# Fitting a nanobody to a Flavobacterium STAS-like domain

A surface that mixes charged side chains, greasy patches and exposed backbone asks several things of a binder at once. Covering hydrocarbon is generally rewarded, but polar groups stripped of their water need new partners. That was the problem facing a nanobody (VHH) against a STAS-like domain-containing protein from Flavobacterium.

The target sequence: MNVKMLSFGSSLSSRLKGREVFNIIKPDVLASDLLVLDFEGINLMTLSFGTELFDSLNYNGKENIEIINANQKIESIIKFCMTNLKPVLA

The starting nanobody: QVQLQESGGGLVQAGGSLRLSCAASGRTSFIQTMGWFRQAPGKEREFVAAVNLFTGDTYNADSVKGRFTISRDNAKNTVSLQMNSLKPEDTAVYYCAAATNPFLRERSFLYWGQGTQVTVSS

Folding the sequences together gives this model.
Amino acid sequence: MNVKMLSFGSSLSSRLKGREVFNIIKPDVLASDLLVLDFEGINLMTLSFGTELFDSLNYNGKENIEIINANQKIESIIKFCMTNLKPVLA
Amino acid sequence: QVQLQESGGGLVQAGGSLRLSCAASGRTSFIQTMGWFRQAPGKEREFVAAVNLFTGDTYNADSVKGRFTISRDNAKNTVSLQMNSLKPEDTAVYYCAAATNPFLRERSFLYWGQGTQVTVSS
Repeated sequence: MNVKMLSFGSSLSSRLKGREVFNIIKPDVLASDLLVLDFEGINLMTLSFGTELFDSLNYNGKENIEIINANQKIESIIKFCMTNLKPVLA
Repeated sequence: QVQLQESGGGLVQAGGSLRLSCAASGRTSFIQTMGWFRQAPGKEREFVAAVNLFTGDTYNADSVKGRFTISRDNAKNTVSLQMNSLKPEDTAVYYCAAATNPFLRERSFLYWGQGTQVTVSS
């Protein structure tokens, strides 16, 4: 599954937006083994957006996520979000 | 894509030591966990040891605790497994594996090496 984040706007901010994006992609994401998030064209992602998106993916059992085309600032936020993930019970 | 290359396997006497290495290349910036699984003939592949590259935390399976030590080279996305006090039951193909998450179950690892044979003779 490949998700072009730019389809949600070039600035990805707020917890509410993170929830909305997750709800849109959820059916397709949960049906696939690998999720690729493509950050081409994304100029801004806030910590609140990233935390909500990645926590929602994790809570729903999506572990295998690949990130492509993120700039350095967005990469740093994503790594912070990924470091803070909690294990999901099997 | 990420490529994993193991080295350091071989034949050793029981009680001896080996050091395995695994180097990651390609799109490595999001690799959070690197580690080792092993598979003995006729058995399922099992977790051996891992390190979280973001936090530095290390994890060992109970069967190797106190005998095997995983370490990382901070500059190169390389992990090593120091295997001491080797026993015949450690004989297996050892696989390097890498994940973009902090979890340690086999299904959580996206990238796998080809494996390196470790044989411990009595």

Every structure and binding effect here was a prediction model's best guess, and none was measured. Residues are numbered sequentially along each chain, without an antibody numbering scheme.

In the starting model, the binder's first recognition loop, CDR1, set Phe30 against target Ile67, Glu75, Ile78 and Lys79. From CDR2, Phe54 leaned on target Lys79 and Thr83. CDR3 ran along target Glu63 to Glu66 and reached the tail of the chain at Leu85 to Val88. A script chose the substitutions, making each mutant from the parent, meaning the best design up to that point.

## CDR3 and its neighbouring loops

Under p.Ser29Leu + p.Phe103Arg + p.Phe109Tyr, predicted binding was worse. In the parent, Ser29 of CDR1 hydrogen-bonded to target Glu75 and, through backbone, to Lys79. In CDR3, Phe103 lay against target Asn58, Glu63, Lys86 and Pro87, while Phe109 only grazed Asn64. The mutant could not be placed with confidence, so its contacts were unknown. Losing the serine hydroxyl or the aromatic ring at 103 may have hurt, but neither was tested alone.

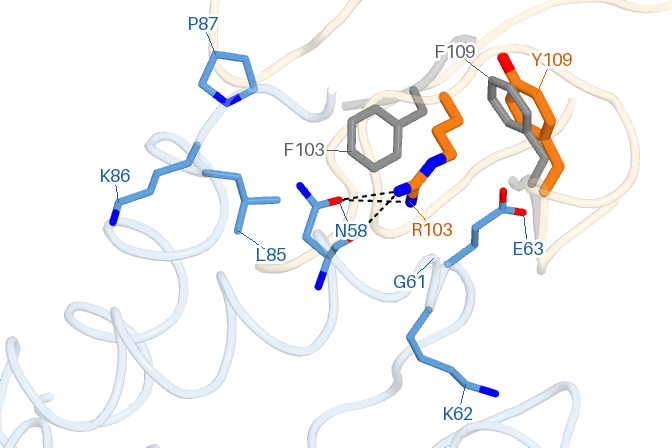
The p.Phe103Arg + p.Phe109Tyr sites, with old side chains in gray, new ones in orange, and target residues including Asn58, Glu63, Lys86 and Pro87 in blue. Each close-up shows one of several predicted models, with close polar atoms joined by dashes; some don't hold up in repeat predictions, and the text doesn't count them.

When the binder carried p.Phe30Asn + p.Arg105Asn + p.Arg107Asn, its computed affinity fell sharply. Besides the Phe30 ring, this removed binder Arg105, which had formed a salt bridge with target Glu63 and a hydrogen bond to the Val88 backbone. Binder Arg107 had made a backbone hydrogen bond with target Asn64. No reliable pose emerged, plausibly because asparagine supplies neither a broad greasy face nor a positive charge.

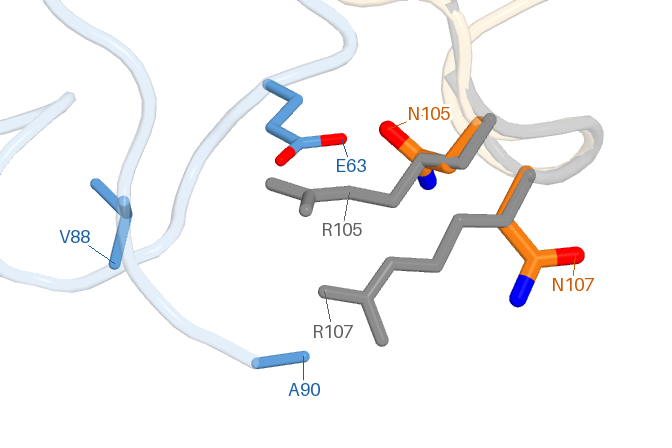
The p.Arg105Asn + p.Arg107Asn sites, laid onto the parent's pose beside target Glu63, Val88 and Ala90.

Applied to the parent, p.Thr55Ser + p.Phe103Arg + p.Leu110Val strongly disfavored modelled binding. Thr55 in CDR2 had just brushed target Thr83, whereas Leu110 in CDR3 had rested on target Leu34 and Asn64. Both became smaller, and a charged side chain again replaced the ring at 103. Lost packing was a reasonable suspicion, though there was no trustworthy complex in which to check it.

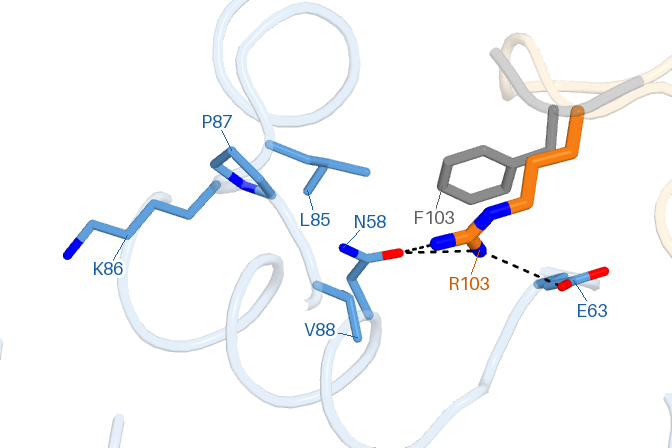
The p.Phe103Arg site among target Asn58, Glu63 and Leu85 to Val88.

## The tip of CDR3 and the target's tail

Under p.Leu104Thr alone, binding was predicted to be worse. Binder Leu104 had no consistent contact with the target, and the mutant's position was uncertain, so the contacts did not explain this result. The starting design remained the parent.

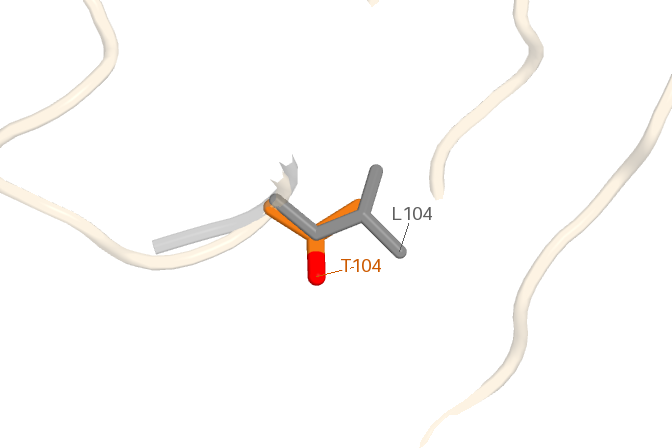
The p.Leu104Thr site, with no target residue near enough to draw.

With p.Asn101Thr + p.Phe103Asn + p.Leu104Thr in the binder, expected affinity rose greatly, and this mutant became the parent. Binder Asn101 had hydrogen-bonded to the target's Glu63 backbone, while Thr101 only skimmed Glu63 and Met82. Asn103 traded the old ring's packing for hydrogen bonds to target Asn58 and the backbone of Val88, and also nestled against that valine. Thr104 paired backbone to backbone with Val88 and hydrogen-bonded to the backbone of target Ala90.

Other binder residues closed around the tail: framework Phe47 met target Ala90, CDR2 Tyr59 met Leu89, and Pro102 met Pro87. Small polar side chains seemed to suit this exposed stretch of main chain. Since p.Leu104Thr had lost on its own, the gain could be credited only to the combination.

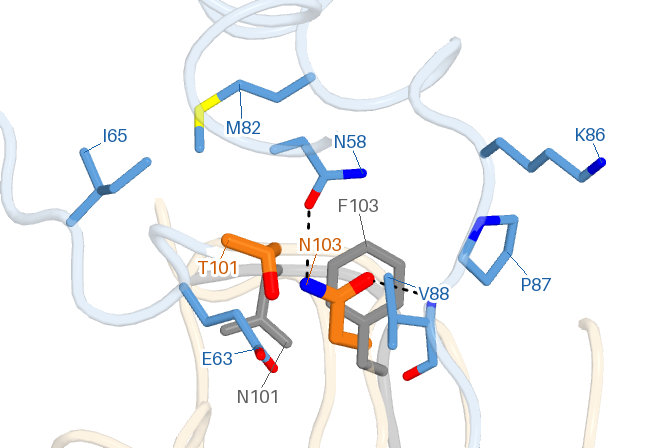
The p.Asn101Thr + p.Phe103Asn sites, with target residues including Asn58, Glu63, Met82 and Val88.

Introduced into this new parent, p.Thr104Phe heavily disfavored predicted binding. Threonine had held the backbone of target Val88 and Ala90, and with phenylalanine the model found no convincing arrangement. A bulky ring with no hydroxyl probably fitted poorly so close to the target's main chain.

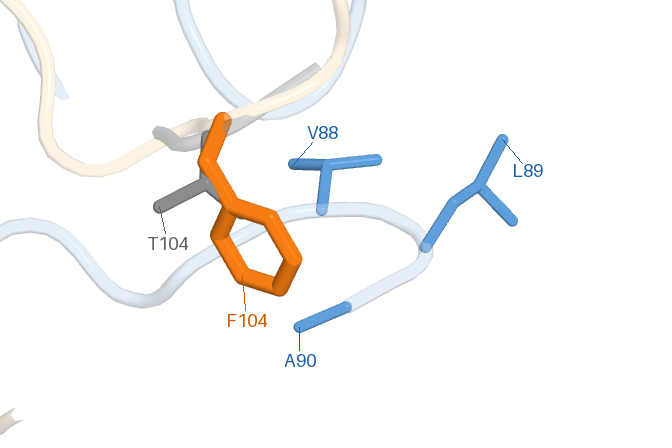
The p.Thr104Phe site beside target Val88, Leu89 and Ala90.

## The helix patch and the tail

Under p.Phe30Lys, computed binding was worse. Binder Lys30 left the patch formed by target Ile67 and the helix residues Glu75, Ile78 and Lys79, and made a salt bridge with Glu66 instead. Binder Ser29 lost its hydrogen bonds to the helix, and Thr100 lost its bond to the target's Ile65 backbone. CDR3 picked up hydrogen bonds to target Glu63 and Asn58, but the new polar contacts apparently did not repay what was given up.

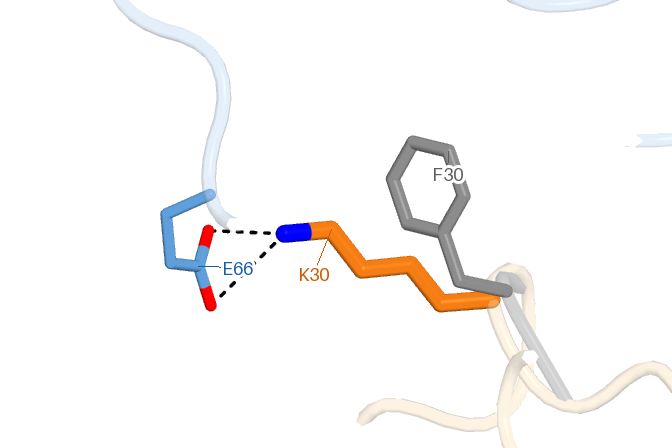
The p.Phe30Lys site near target Glu66, with the parent laid onto the mutant's pose.

When the binder carried the reversion p.Thr104Leu, its predicted affinity dropped steeply. Leu104 kept the backbone pairing with target Val88 and lay against Leu89 and Ala90, but the hydrogen bond to the Ala90 backbone was gone. This isolated threonine's value in the remodelled loop and suggested that its polar contact was worth more than extra hydrocarbon. The starting loop had preferred leucine, so the better residue depended on its neighbours.

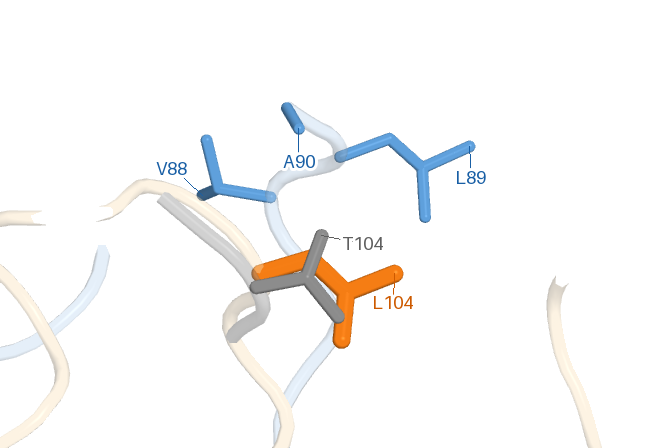
The p.Thr104Leu site against target Val88, Leu89 and Ala90.

Applied to the parent, p.Phe30Leu was about binding-neutral in the model, and it was not carried forward. Leucine covered the same target residues as the ring: Ile67, Glu75, Ile78 and Lys79. Elsewhere, binder Ser29 lost its backbone bond with target Lys79, Thr100 eased off target Ile65, and Leu110 moved from target Leu34 to Ile65. The patch appeared to accept a sizeable hydrophobic side chain whether or not it was aromatic.

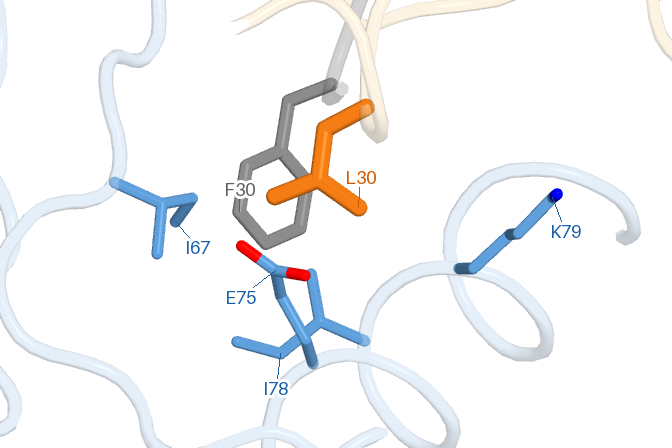
The p.Phe30Leu site amid target Ile67, Glu75, Ile78 and Lys79.

Under p.Phe30Asn, modelled binding was far worse. Asn30 still touched target Ile67 and hydrogen-bonded to its backbone, but no longer lay against Glu75, Ile78 or Lys79. Asparagine is close to leucine in size, so the contrast pointed to polarity as the likely trouble.

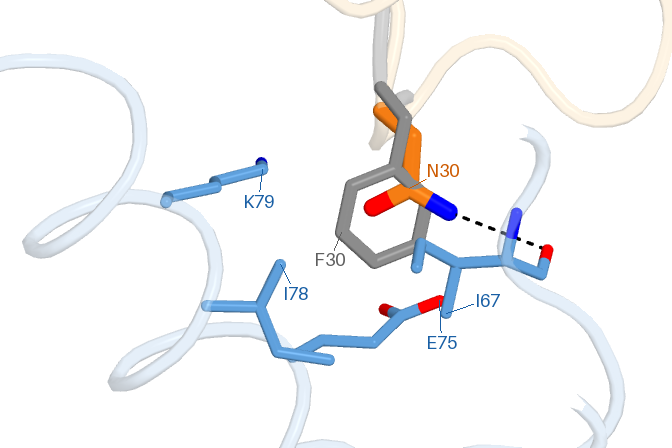
The p.Phe30Asn site with target Ile67, Glu75, Ile78 and Lys79.

## Across the strand, helix and tail

With p.Ser29Leu + p.Thr100Ser + p.Thr104Leu, the binder's expected affinity fell a long way. The parent's Thr100 had both hydrogen-bonded to the backbone of target Ile65 and pressed against that strand residue. Ser29 had held the target's helix, and Thr104 its tail. The mutant had no dependable pose. Because p.Thr104Leu was very costly by itself, the result said little about the other substitutions.

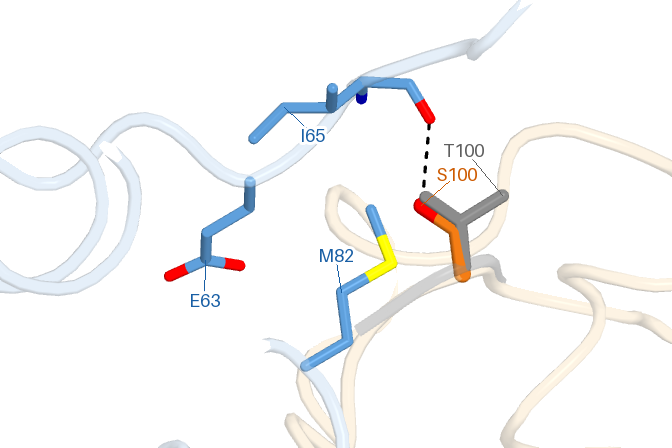
The p.Thr100Ser site near target Glu63, Ile65 and Met82.

Applied together, p.Phe30Lys + p.Tyr59His + p.Tyr111His left predicted binding about the same, and the parent was retained. The binder shifted on the target. Lys30 had no lasting partner, and neither did His111, which gave up tyrosine's hydrogen bond to target Glu66. Binder Ser29 and Gln32 lost their bonds to the helix.

At the tail, however, binder His59 stayed on target Leu89 and added a hydrogen bond to the Ala90 backbone. CDR3 also gained contacts with target Asn58, Glu63 and Leu89. These gains may have offset the penalty seen with p.Phe30Lys alone, although neither histidine could be singled out.

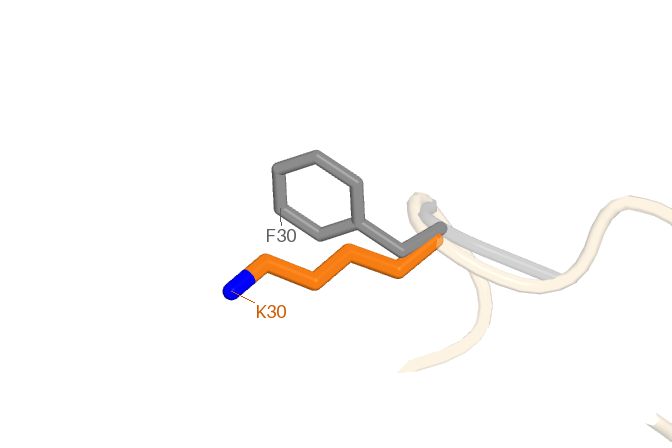
The p.Phe30Lys site, with the parent laid onto the mutant's pose and no target residue close enough to draw.

Under p.Thr100Ile + p.Thr104Lys + p.Tyr111Pro, computed binding was much worse. Each replaced residue had hydrogen-bonded to the target: Thr100 to Ile65, Thr104 to Val88 and Ala90, and Tyr111 to Glu66. The model could not settle on a complex. All the substitutions removed a hydroxyl, and proline may also have distorted the base of CDR3.

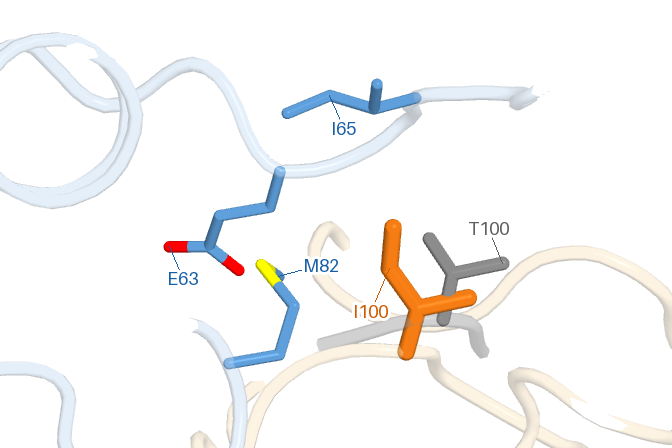
The p.Thr100Ile site beside target Glu63, Ile65 and Met82.

When the binder carried p.Gln32Tyr + p.Tyr59Ile + p.Asn103Ile, its modelled affinity plunged. In the parent, Gln32 bonded to the backbone of target Met82, Tyr59 lay on Leu89, and Asn103 linked target Asn58 and Val88. Losing the hydrogen-bonding amides was a plausible cause, but the mutant's placement was too uncertain to show it.

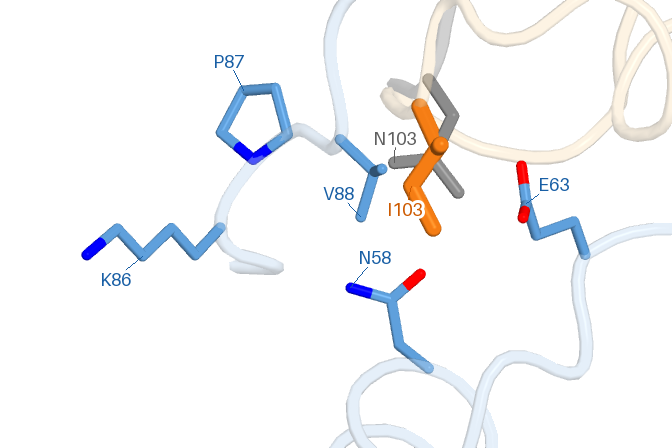
The p.Asn103Ile site, laid onto the parent's pose among target Asn58, Glu63, Lys86, Pro87 and Val88.

## Around target Glu63 and Glu66

Applied to the parent, p.Ser108Ala favored predicted binding and was carried forward. Ser108 in CDR3 had both touched and hydrogen-bonded to target Glu63. Alanine kept only the close contact, while binder Asn103 gained packing and a hydrogen bond with that glutamate. Binder Arg107 lost its packing against Glu63 and its backbone bond with Asn64, and Thr100 lost packing against target Ile65. Removing the hydroxyl may have freed Glu63 for a better-placed partner.

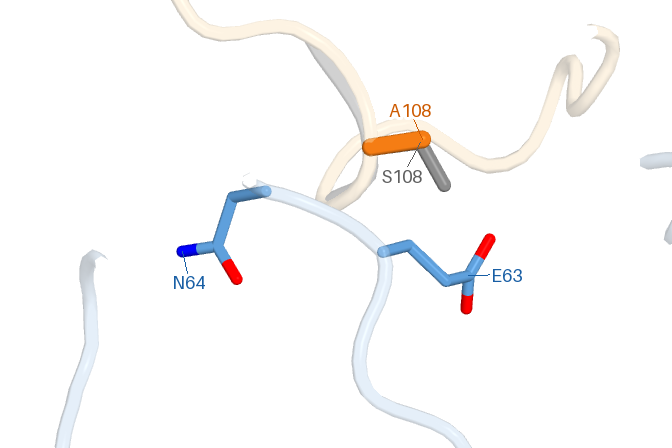
The p.Ser108Ala site next to target Glu63 and Asn64.

Under p.Tyr111Phe, binding was expected to be worse. Without its hydroxyl, the binder's ring lost the hydrogen bond to target Glu66 and scarcely reached that residue. Binder Arg107 also exchanged its salt bridge with target Glu63 for simple contact. The tyrosine hydroxyl therefore seemed useful in this pose, even though the shifted His111 mutant had managed without it.

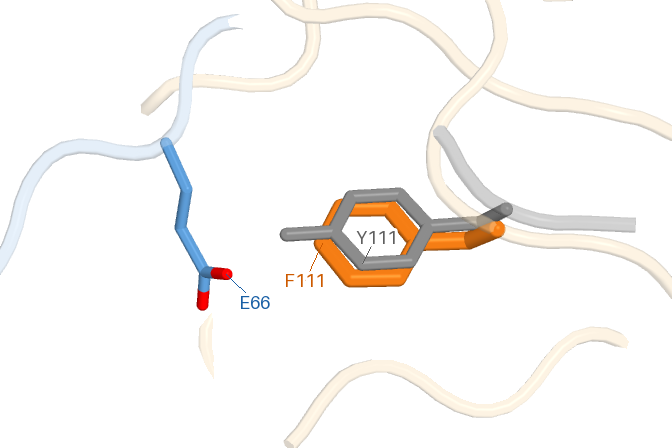
The p.Tyr111Phe site beside target Glu66.

## The interface as a whole

The best design was the starting nanobody with p.Asn101Thr + p.Phe103Asn + p.Leu104Thr + p.Ser108Ala. Its predicted binding was far better than the start's, with moderate confidence in the modelled interface.

Its sequence: QVQLQESGGGLVQAGGSLRLSCAASGRTSFIQTMGWFRQAPGKEREFVAAVNLFTGDTYNADSVKGRFTISRDNAKNTVSLQMNSLKPEDTAVYYCAAATTPNTRERAFLYWGQGTQVTVSS

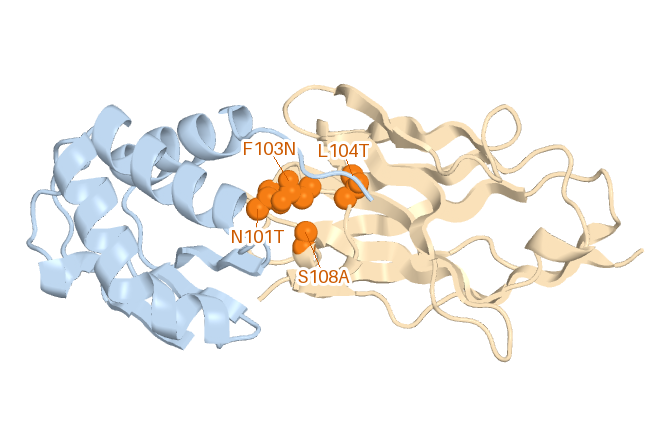
The whole final complex, with the target in pale blue, the binder in pale orange and the side chains that differ from the start as orange spheres.

The predictions favored a CDR3 that met the target's tail with small polar side chains. With Thr101 alongside, binder Asn103 linked target Asn58, Glu63 and Val88, and Thr104 held the backbone of Val88 and Ala90. Binder Phe47, Tyr59 and Pro102 packed around the tail. At the helix patch, the preference was for a hydrophobic residue at binder position 30, either phenylalanine or leucine. Near the target's glutamates, the favored design had alanine at 108, Arg105 and Arg107 paired with target Glu63, and the Tyr111 hydroxyl on target Glu66.

The predictions argued against large greasy residues at 104 in the remodelled loop, against asparagine or lysine as a lone substitution at 30, and against removing the hydroxyl at 111 on its own. Arginine and isoleucine at 103 appeared only in losing combinations, which made them suspect without isolating their effects.